# Tuning an antibody against an MqsR family toxin

The target is a type II toxin-antitoxin system MqsR family toxin: MEKRKPHYGLDALKMLLLHESTRIVTRSGRLGAAMLGYFDDEAMVSRVIRLVPREFYKSMTTYGNSRIWQDVYRTKDGNVGIYVKLQKSLDGKGVIISFKPLDEEVV

The starting binder is an antibody Fv: VH: QVQLVQSGAEVKKPGSSVKVSCKASGGTVNVYVLSWVRQAPGQGLEWMGGIVLILDKTNYAQKFQGRVTITADESTSTAYMELSSLRSEDTAVYYCARLNSLGPPGHSAYWGRGTLVTVSS VL: DIQMTQSPSTLSASVGDRVTITCRASEGDLKYVAWYQQKPGKAPKLLIYKASNLQSGVPSRFSGSRSGTEFTLTISSLQPDDFATYYCQQEEVFIWTFGGGTKVEIK

This is the structural model for those sequences.
Amino acid sequence: MEKRKPHYGLDALKMLLLHESTRIVTRSGRLGAAMLGYFDDEAMVSRVIRLVPREFYKSMTTYGNSRIWQDVYRTKDGNVGIYVKLQKSLDGKGVIISFKPLDEEVV
Amino acid sequence: QVQLVQSGAEVKKPGSSVKVSCKASGGTVNVYVLSWVRQAPGQGLEWMGGIVLILDKTNYAQKFQGRVTITADESTSTAYMELSSLRSEDTAVYYCARLNSLGPPGHSAYWGRGTLVTVSS
Amino acid sequence: DIQMTQSPSTLSASVGDRVTITCRASEGDLKYVAWYQQKPGKAPKLLIYKASNLQSGVPSRFSGSRSGTEFTLTISSLQPDDFATYYCQQEEVFIWTFGGGTKVEIK
């Protein structure tokens, strides 16, 4: 399922991501970020906290669980587009699910 | 390298307010979390509060709740601490300290040199 | 509020001595404990972060450890530059608490 409104407050997600005890960065997120030159979690978070509400693209549920929403943002680092997918975990942590290049060949 | 430059010493009367500034400069200046710590003469370190600068979100120690206001100006990379209703026991050196980027939390490698505030009649 | 009880408040030692300073937390499972050195008229200097990690540029004679709610700073062989006041500090999601301090004096 998809919707055109954020499921989570962006500032609330940022606050959770700013402290490592309330932050999760997935392996998928790290792999995608490395392709963009973001080689540690702190670099990824430093970029994510600069997201603004107008960069919100969509919210979507996972294929396997329609009760878990994920907020997608599209932003840029210079001329390179970045796809960022964020979520809260069940225990209330901020999660970077995806952090990867926007593929201009596909989109 | 990051430097934290604080405003100069101040002499204040009881009942007044003081506003101390802390400007971050040099190096990679991503100051996301900044704390204010004071130290009265001959006493230990005391945390007053902190701010998550980009979100303008503050936390205050219970002792100072209602008397302290921490603010920031991102355009100048400057944070401020204002302490109101000053008393003689507020005479102290006031430090700003920031977290080392977004690395391991819970500490600071970067401290200002301190601002002496003297409260006397 | 979490309290950090630091002991001793004052310690007399000679160059070459092994020095041990302790902090006991009022609550268990703290991850973010730091140790600072402070000399008169100077800002605190970070020595140890996250209980046991040595800050860059700090001599290897300094070490930190944890046992339950008790945190320890050890100086394996005290040097003349080490006569100072030491503070422990805990952090829980941007809230800080300092111990009362330990002044290490020349014997």
């Amino acid at each position: 399922m998809e919707k055109r409104k954020p499921h989570y407050g962006l500032d609330a997600l940022k606050m959770l991501l700013l402290h490592e005890s309330t932050r999760i960065v997935t392996r998928s997120g790290r792999l995608g970020a490395a392709m963009l030159g973001y080689f540690d979690d702190e670099a990824m978070v430093s970029r994510v906290i600069r997201l603004v509400p107008r960069e919100f693209y969509k919210s979507m549920t996972t294929y396997g669980n329609s009760r878990i929403w994920q907020d997608v943002y599209r932003t840029k680092d210079g001329n390179v587009g970045i796809y960022v997918k964020l979520q809260k975990s069940l225990d209330g942590k901020g999660v970077i699910i995806s952090f990867k290049p926007l593929d201009e060949e596909v989109v | 390298q990051v430097q934290l430059v604080q405003s100069g010493a101040e002499v204040k009367k009881p009942g007044s307010s003081v506003k101390v500034s802390c400007k971050a400069s040099g190096g990679t200046v991503n100051v996301y979390v900044l704390s204010w710590v004071r130290q009265a003469p001959g006493q230990g370190l005391e945390w007053m509060g902190g701010i998550v600068l980009i979100l303008d979100k503050t936390n205050y120690a219970q002792k100072f709740q209602g008397r302290v206001t921490i603010t920031a100006d991102e355009s100048t990379s400057t944070a401020y601490m204002e302490l109101s209703s000053l008393r003689s026991e507020d005479t102290a050196v006031y430090y700003c300290a920031r977290l080392n980027s977004l690395g391991p939390p819970g500490h600071s490698a970067y401290w200002g040199r301190g601002t002496l505030v003297t409260v006397s009649s | 509020d979490i309290q950090m009880t630091q002991s001793p408040s004052t310690l007399s030692a000679s160059v070459g001595d092994r020095v041990t300073i302790t902090c006991r937390a009022s609550e268990g499972d703290l991850k973010y404990v730091a140790w600072y050195q402070q000399k008169p008229g100077k800002a605190p200097k970070l020595l140890i972060y996250k209980a046991s990690n040595l800050q860059s540029g700090v001599p290897s004679r300094f070490s930190g450890s944890r046992s339950g709610t008790e945190f320890t700073l050890t100086i394996s062989s005290l040097q003349p530059d080490d006569f100072a006041t030491y503070y422990c500090q805990q952090e829980e999601v941007f809230i800080w608490t300092f111990g009362g301090g330990t002044k290490v004096e020349i014997k």

Numbering runs sequentially along each chain. The target site is largely helical, with hydrophobic Met15, Leu18, Val45 and Ile49 alongside Asp11, Lys14, Glu42 and Ser46. A polar target loop adds His19, Glu20 and Ser21.

All structures and outcomes here are computer predictions, not measurements. Each round changes the baseline, the best design so far.

## Round 1: heavy-chain Y32R and G103L, light-chain V93L

Problem. Heavy-chain Tyr32 rests against target Leu18 and Ile49 and hydrogen-bonds to Ser46. Heavy-chain Gly103 grazes target Glu42, and light-chain Val93 grazes target His19 and Ser21. Determine whether this variant retains, exceeds or falls short of the baseline's binding.

Solution. It is predicted to fall far short, with no reliable pose. Putting charged arginine against hydrophobic residues may contribute, but the three changes cannot be separated.

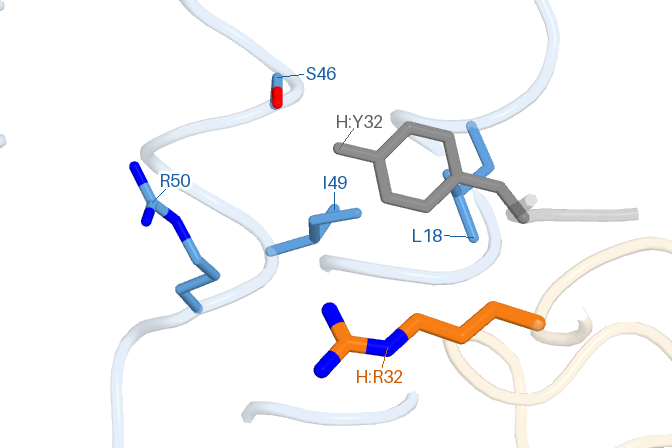
Heavy-chain Y32R is overlaid on the earlier pose, with the old side chain gray, the new orange, and target Leu18, Ser46, Ile49 and Arg50 blue. Throughout, dashed lines are the polar contacts of just the one model drawn; the description keeps to bonds found in a majority of the models.

## Round 2: heavy-chain G103K and P104T, light-chain Y32F

Problem. Heavy-chain Gly103 and Pro104 brush target Glu42, and the proline also brushes Glu20. Light-chain Tyr32 covers target His19, Glu20 and Ser21, hydrogen-bonding to Glu20. How does this variant compare with the baseline in affinity?

Solution. It is predicted to outperform the baseline, and replaces it. Heavy-chain Lys103 meets target Glu42, heavy-chain Thr104 hydrogen-bonds to target Glu20, and light-chain Phe32 keeps the loop contacts without the hydrogen bond. Heavy-chain Leu102 trades target Ser46 for Leu18, while heavy-chain Leu55 leaves target Asp11. A positive charge and a hydroxyl plausibly suit the two glutamates, though no single change can claim the gain.

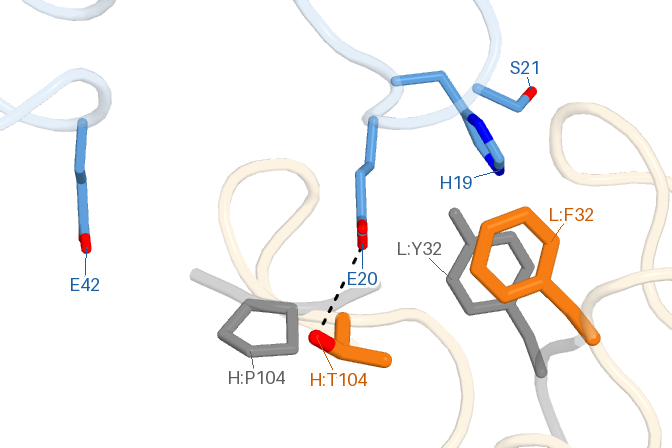
Light-chain Y32F and heavy-chain P104T appear with target His19, Glu20, Ser21 and Glu42.

## Round 3: heavy-chain K103Q and T104V, light-chain F94V

Problem. Heavy-chain Lys103 and Thr104 engage target Glu42 and Glu20, respectively. Light-chain Phe94 lies against target Met15, Leu18 and His19. Are these changes predicted to strengthen or weaken binding?

Solution. They are predicted to weaken it greatly, and no dependable pose emerges. A charge, a hydroxyl and an aromatic ring disappear together, and any of these losses could matter.

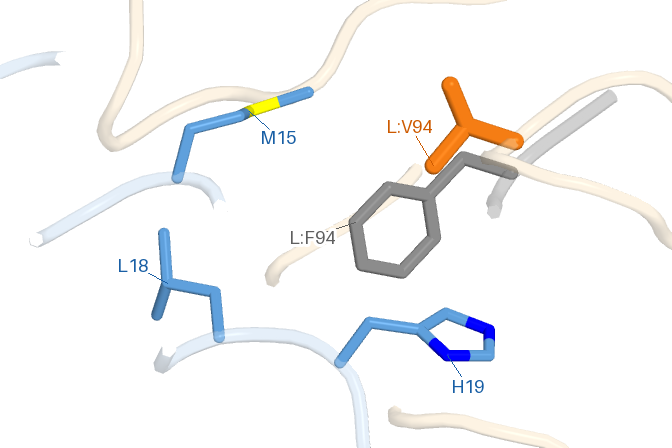
Light-chain F94V is overlaid on the earlier pose beside target Met15, Leu18 and His19.

## Round 4: heavy-chain K57I

Problem. Heavy-chain Lys57 leans on target Met15. Suppose you are deciding whether to order K57I. Should it bind better or worse than the baseline?

Solution. Much worse; predicted binding drops and the pose becomes uncertain. Isoleucine looks a natural partner for methionine, but its short, branched side chain may lack lysine's reach. The lost charge may also matter.

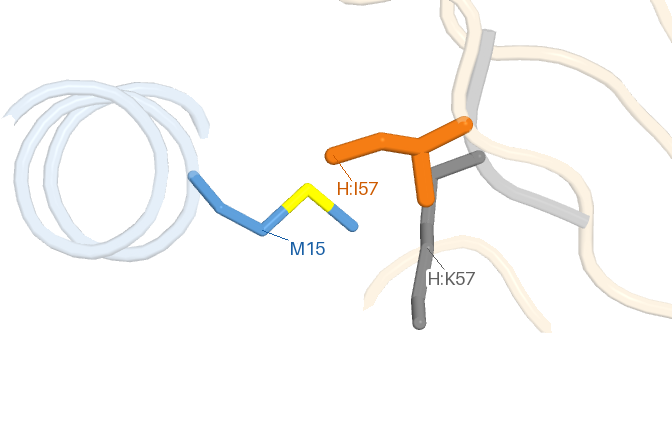
Heavy-chain K57I appears with target Met15.

## Round 5: heavy-chain N30S and T104S, light-chain F94L

Problem. Heavy-chain Asn30 has no lasting target contact, heavy-chain Thr104 hydrogen-bonds to target Glu20, and light-chain Phe94 touches target Met15, Leu18 and His19. Should this combination be avoided?

Solution. Yes, predicted binding drops steeply, without a trustworthy pose. Serine preserves threonine's hydroxyl, so suspicion falls on the missing aromatic ring, although that change is not isolated.

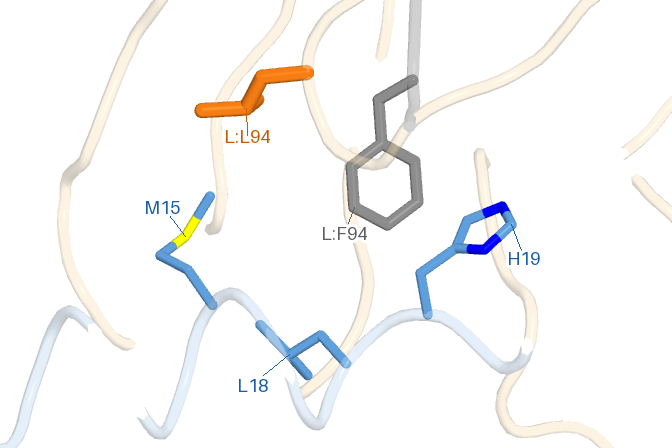
Light-chain F94L appears with target Met15, Leu18 and His19.

## Round 6: heavy-chain V52Y, N100R and P105L

Problem. In the heavy chain, Val52 touches target Met15, Asn100 skims target Glu42, and Pro105 meets target His19. Determine whether the variant retains, exceeds or falls short of the baseline's binding.

Solution. Its computed binding falls far short, and its placement is unresolved. All three replacements are larger, so crowding is possible. Losing proline may also loosen the CDR-H3 loop.

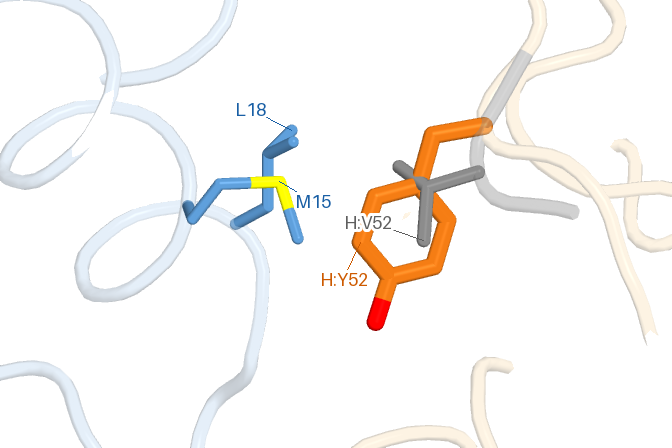
Heavy-chain V52Y appears with target Met15 and Leu18.

## Round 7: heavy-chain K57Y

Problem. Return to heavy-chain Lys57, resting on target Met15. How does K57Y compare with the baseline in affinity?

Solution. It falls far below in predicted affinity. Yet tyrosine still touches target Met15, and heavy-chain Lys103 gains a salt bridge to target Asp40. These contacts do not explain the loss.

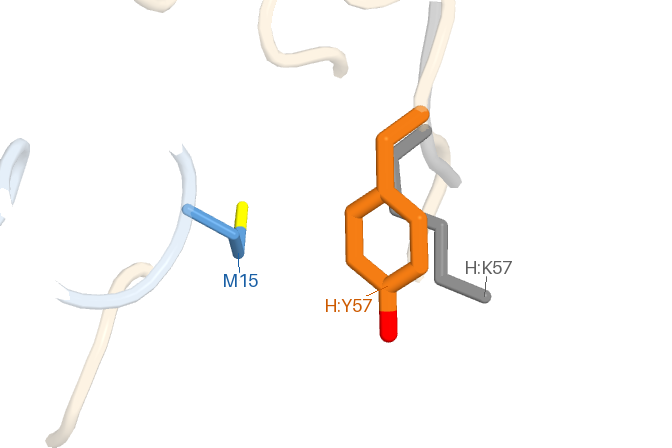
Heavy-chain K57Y appears with target Met15.

## Round 8: heavy-chain K57T and S108K, light-chain F94L

Problem. Heavy-chain Lys57 and light-chain Phe94 share target Met15, and the ring also reaches target Leu18 and His19. Heavy-chain Ser108 makes no persistent contact. Is this variant predicted to strengthen or weaken binding?

Solution. It is predicted to weaken binding sharply, leaving no settled pose. Shortening two partners of target Met15 is a plausible cause, though the added lysine may contribute.

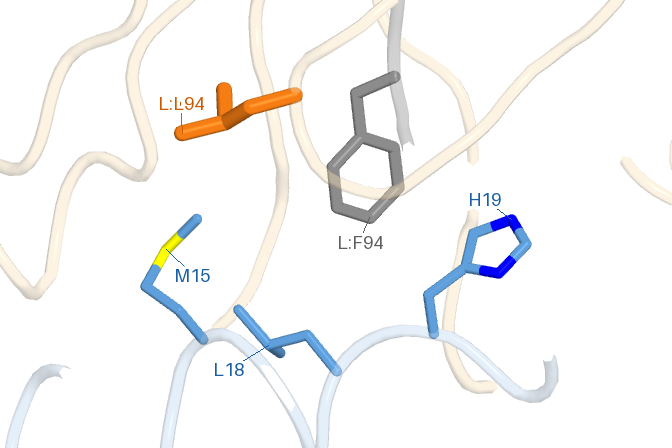
Light-chain F94L is shown beside target Met15, Leu18 and His19.

## Round 9: heavy-chain L102F

Problem. Heavy-chain Leu102 nestles against target Leu18, Glu42 and Val45. Before ordering L102F, would you expect better or worse binding than the baseline's?

Solution. Worse; modelled binding drops. Phenylalanine touches the same residues, so the contacts alone give no reason. Perhaps its broad, flat ring fits less comfortably than leucine.

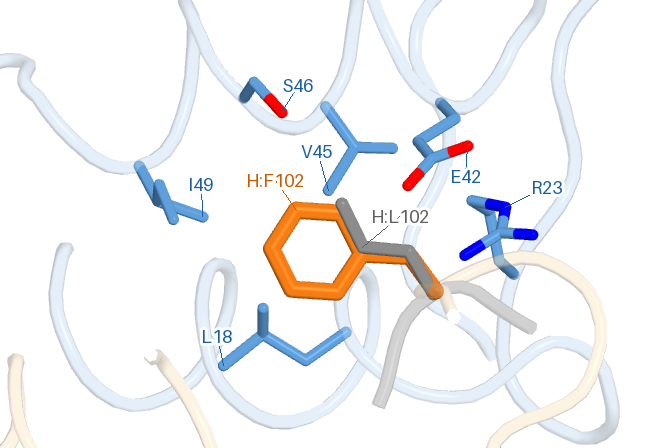
Heavy-chain L102F appears with target Leu18, Arg23, Glu42, Val45, Ser46 and Ile49.

## Round 10: heavy-chain L55Q and L102I, light-chain V93Q

Problem. Heavy-chain Leu55 contacts target Lys14, Met15 and Leu18; heavy-chain Leu102 contacts target Leu18, Glu42 and Val45. Light-chain Val93 sits against target His19. Should these changes be avoided?

Solution. Yes, together they cut predicted binding severely, and no clear pose forms. The glutamines put polar groups where hydrocarbon meets the target, while isoleucine branches nearer the backbone. Either could disturb packing.

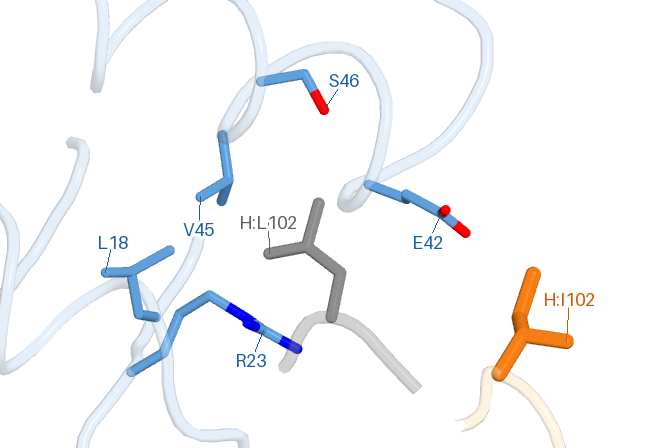
Heavy-chain L102I is overlaid on the earlier pose beside target Leu18, Arg23, Glu42, Val45 and Ser46.

## Round 11: heavy-chain L55Y and L102H, light-chain F94S

Problem. Heavy-chain Leu55 and Leu102 and light-chain Phe94 all converge on target Leu18. Determine whether this variant retains, exceeds or falls short of the baseline's binding.

Solution. It is predicted to fall far short and cannot be placed reliably. Changing both shape and polarity probably disrupts the hydrophobic cluster around target Leu18.

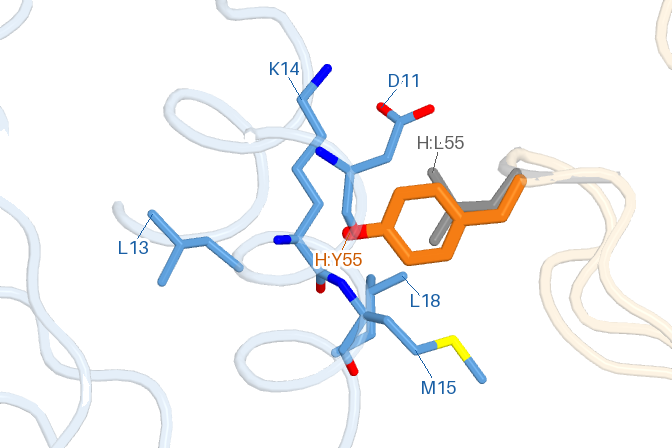
Heavy-chain L55Y is overlaid on the earlier pose beside target Asp11, Leu13, Lys14, Met15 and Leu18.

## Round 12: light-chain F32W

Problem. Light-chain Phe32 lies along target His19, Glu20 and Ser21. How does F32W compare with the baseline in affinity?

Solution. It matches closely in the prediction and is not carried forward. Tryptophan keeps target His19 and Glu20 and hydrogen-bonds to Ser21, while heavy-chain Leu55 loses target Leu18. Gain and loss may cancel.

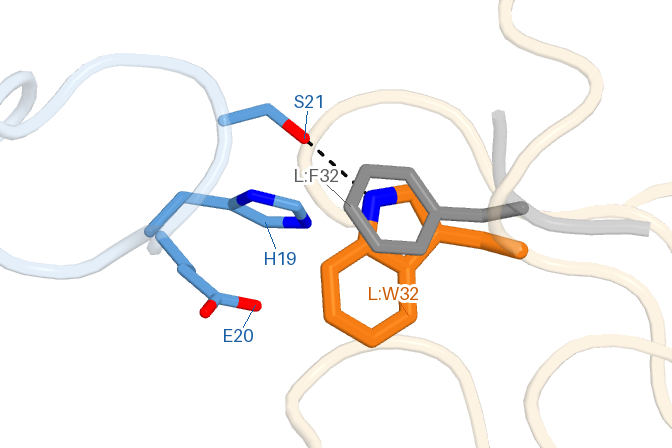
Light-chain F32W appears with target His19, Glu20 and Ser21.

## Round 13: heavy-chain S101P

Problem. Heavy-chain Ser101, in CDR-H3, only grazes target Leu18. Is S101P predicted to strengthen or weaken binding?

Solution. It is predicted to strengthen binding and joins the baseline. Proline makes the same glancing contact, so new contacts do not explain the gain. By restricting the backbone, it may steady neighbouring heavy-chain Leu102 and Lys103.

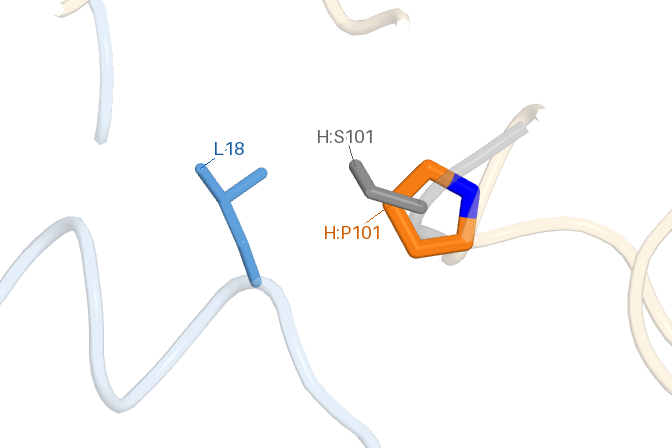
Heavy-chain S101P appears with target Leu18.

## Round 14: heavy-chain V29S, V31I and L99Y

Problem. Heavy-chain Val31 touches target Ile49, while heavy-chain Val29 and Leu99 have no sustained target contact. If you order this variant, should it bind better or worse than the baseline?

Solution. Better; predicted binding improves, and all three changes are kept. Heavy-chain Ile31 reaches target Ser46 as well as Ile49, so its extra carbon may fill a gap. Heavy-chain Ser29 and Tyr99 still lack steady contacts, but could act through loop shape.

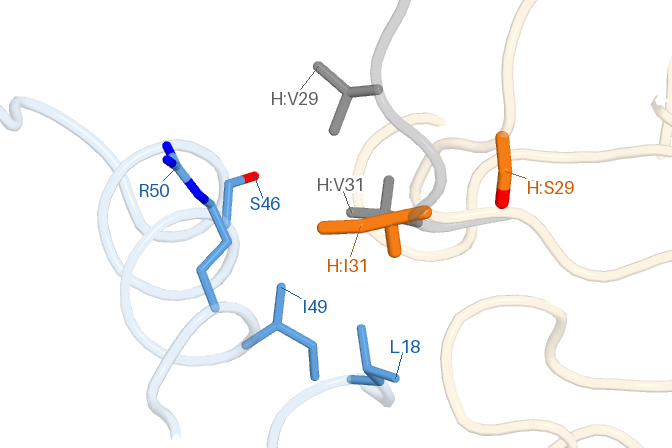
Heavy-chain V31I and V29S appear with target Leu18, Ser46, Ile49 and Arg50.

## Round 15: heavy-chain K57I, light-chain E92Q and V93L

Problem. Heavy-chain Lys57 meets target Met15, light-chain Val93 meets target His19, and light-chain Glu92 has no regular target partner. Should this combination be avoided?

Solution. Yes, computed binding drops heavily. Light-chain Leu93 keeps target His19 and light-chain Gln92 brushes it, but heavy-chain Ile57 loses target Met15, and heavy-chain Ile31 loses target Ile49. Given round 4, K57I probably contributes.

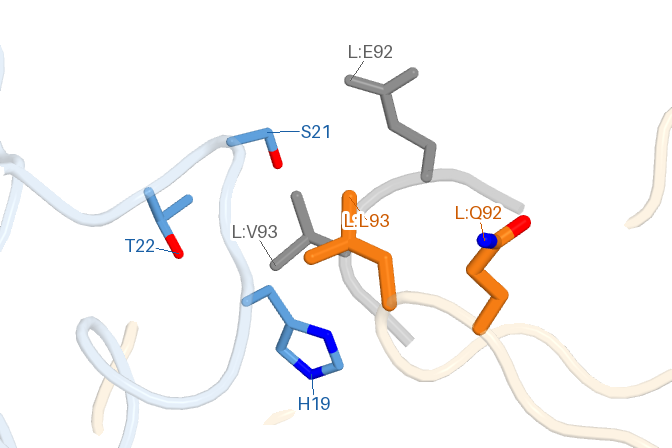
Light-chain V93L and E92Q appear with target His19, Ser21 and Thr22.

## Round 16: heavy-chain K57I

Problem. Now only heavy-chain Lys57, on target Met15, changes. Determine whether K57I retains, exceeds or falls short of the current baseline's binding.

Solution. It is predicted to fall short, and the pose shifts. Heavy-chain Ile54 gains target Asp11, Ala12 and Met15, but heavy-chain Ile57 and Val52 lose target Met15, and heavy-chain Ile31 leaves target Ser46 and Ile49. Since tyrosine also fares poorly here while keeping its contact, lysine's flexibility or charge may matter beyond simple reach.

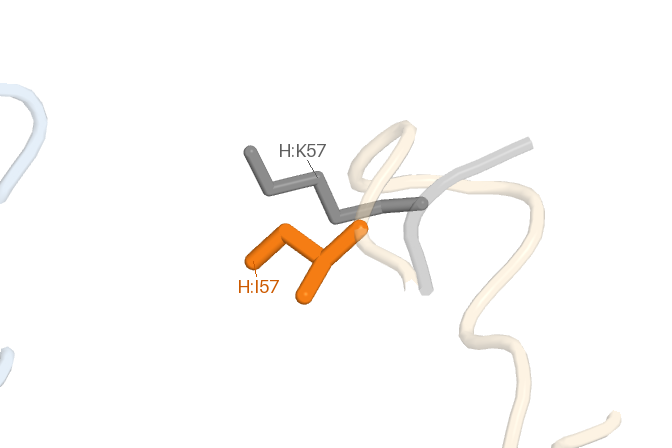
Heavy-chain K57I is shown with the old binder overlaid on the new pose and no target residue near enough to draw.

## What this target wants

The best design comes from round 14 and is predicted to bind far better than the start, with a confidently modelled interface. It carries heavy-chain V29S, V31I, L99Y, S101P, G103K and P104T, plus light-chain Y32F.

Its sequence is: VH: QVQLVQSGAEVKKPGSSVKVSCKASGGTSNIYVLSWVRQAPGQGLEWMGGIVLILDKTNYAQKFQGRVTITADESTSTAYMELSSLRSEDTAVYYCARYNPLKTPGHSAYWGRGTLVTVSS VL: DIQMTQSPSTLSASVGDRVTITCRASEGDLKFVAWYQQKPGKAPKLLIYKASNLQSGVPSRFSGSRSGTEFTLTISSLQPDDFATYYCQQEEVFIWTFGGGTKVEIK

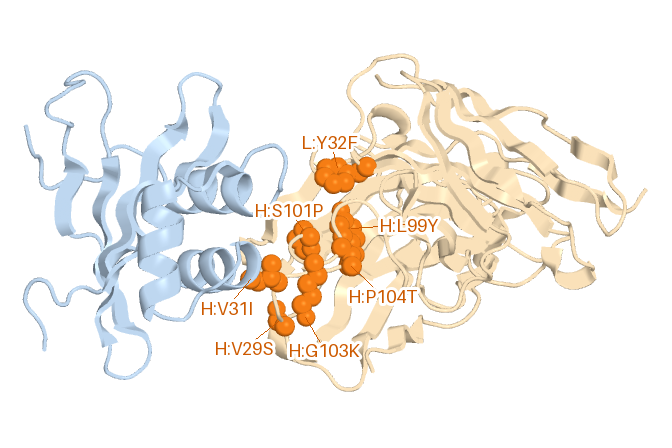
The final complex shows the target in pale blue, the binder in pale orange, and side chains that differ from the start as orange spheres.

The predictions favor hydrophobic cover over target Met15 and Leu18, supplied by heavy-chain Val52, Leu55 and Leu102 and the ring of light-chain Phe94. Heavy-chain Ile31 and Ile54 extend that cover to target Ile49. Heavy-chain position 57, beside target Met15, prefers lysine, and heavy-chain position 101 prefers proline to serine.

Around this patch, they favor complementary partners. Heavy-chain Lys103 forms a salt bridge with target Glu42, as light-chain Lys50 does with target Glu20. Light-chain Glu91 hydrogen-bonds to target His19, which light-chain Val93 also touches. At light-chain position 32, phenylalanine and tryptophan serve about equally against the target loop.

The predictions argue against isoleucine or tyrosine at heavy-chain position 57 and phenylalanine at heavy-chain position 102. They also discourage shrinking light-chain Phe94 or making the hydrophobic contacts polar, though that evidence comes only from combined changes.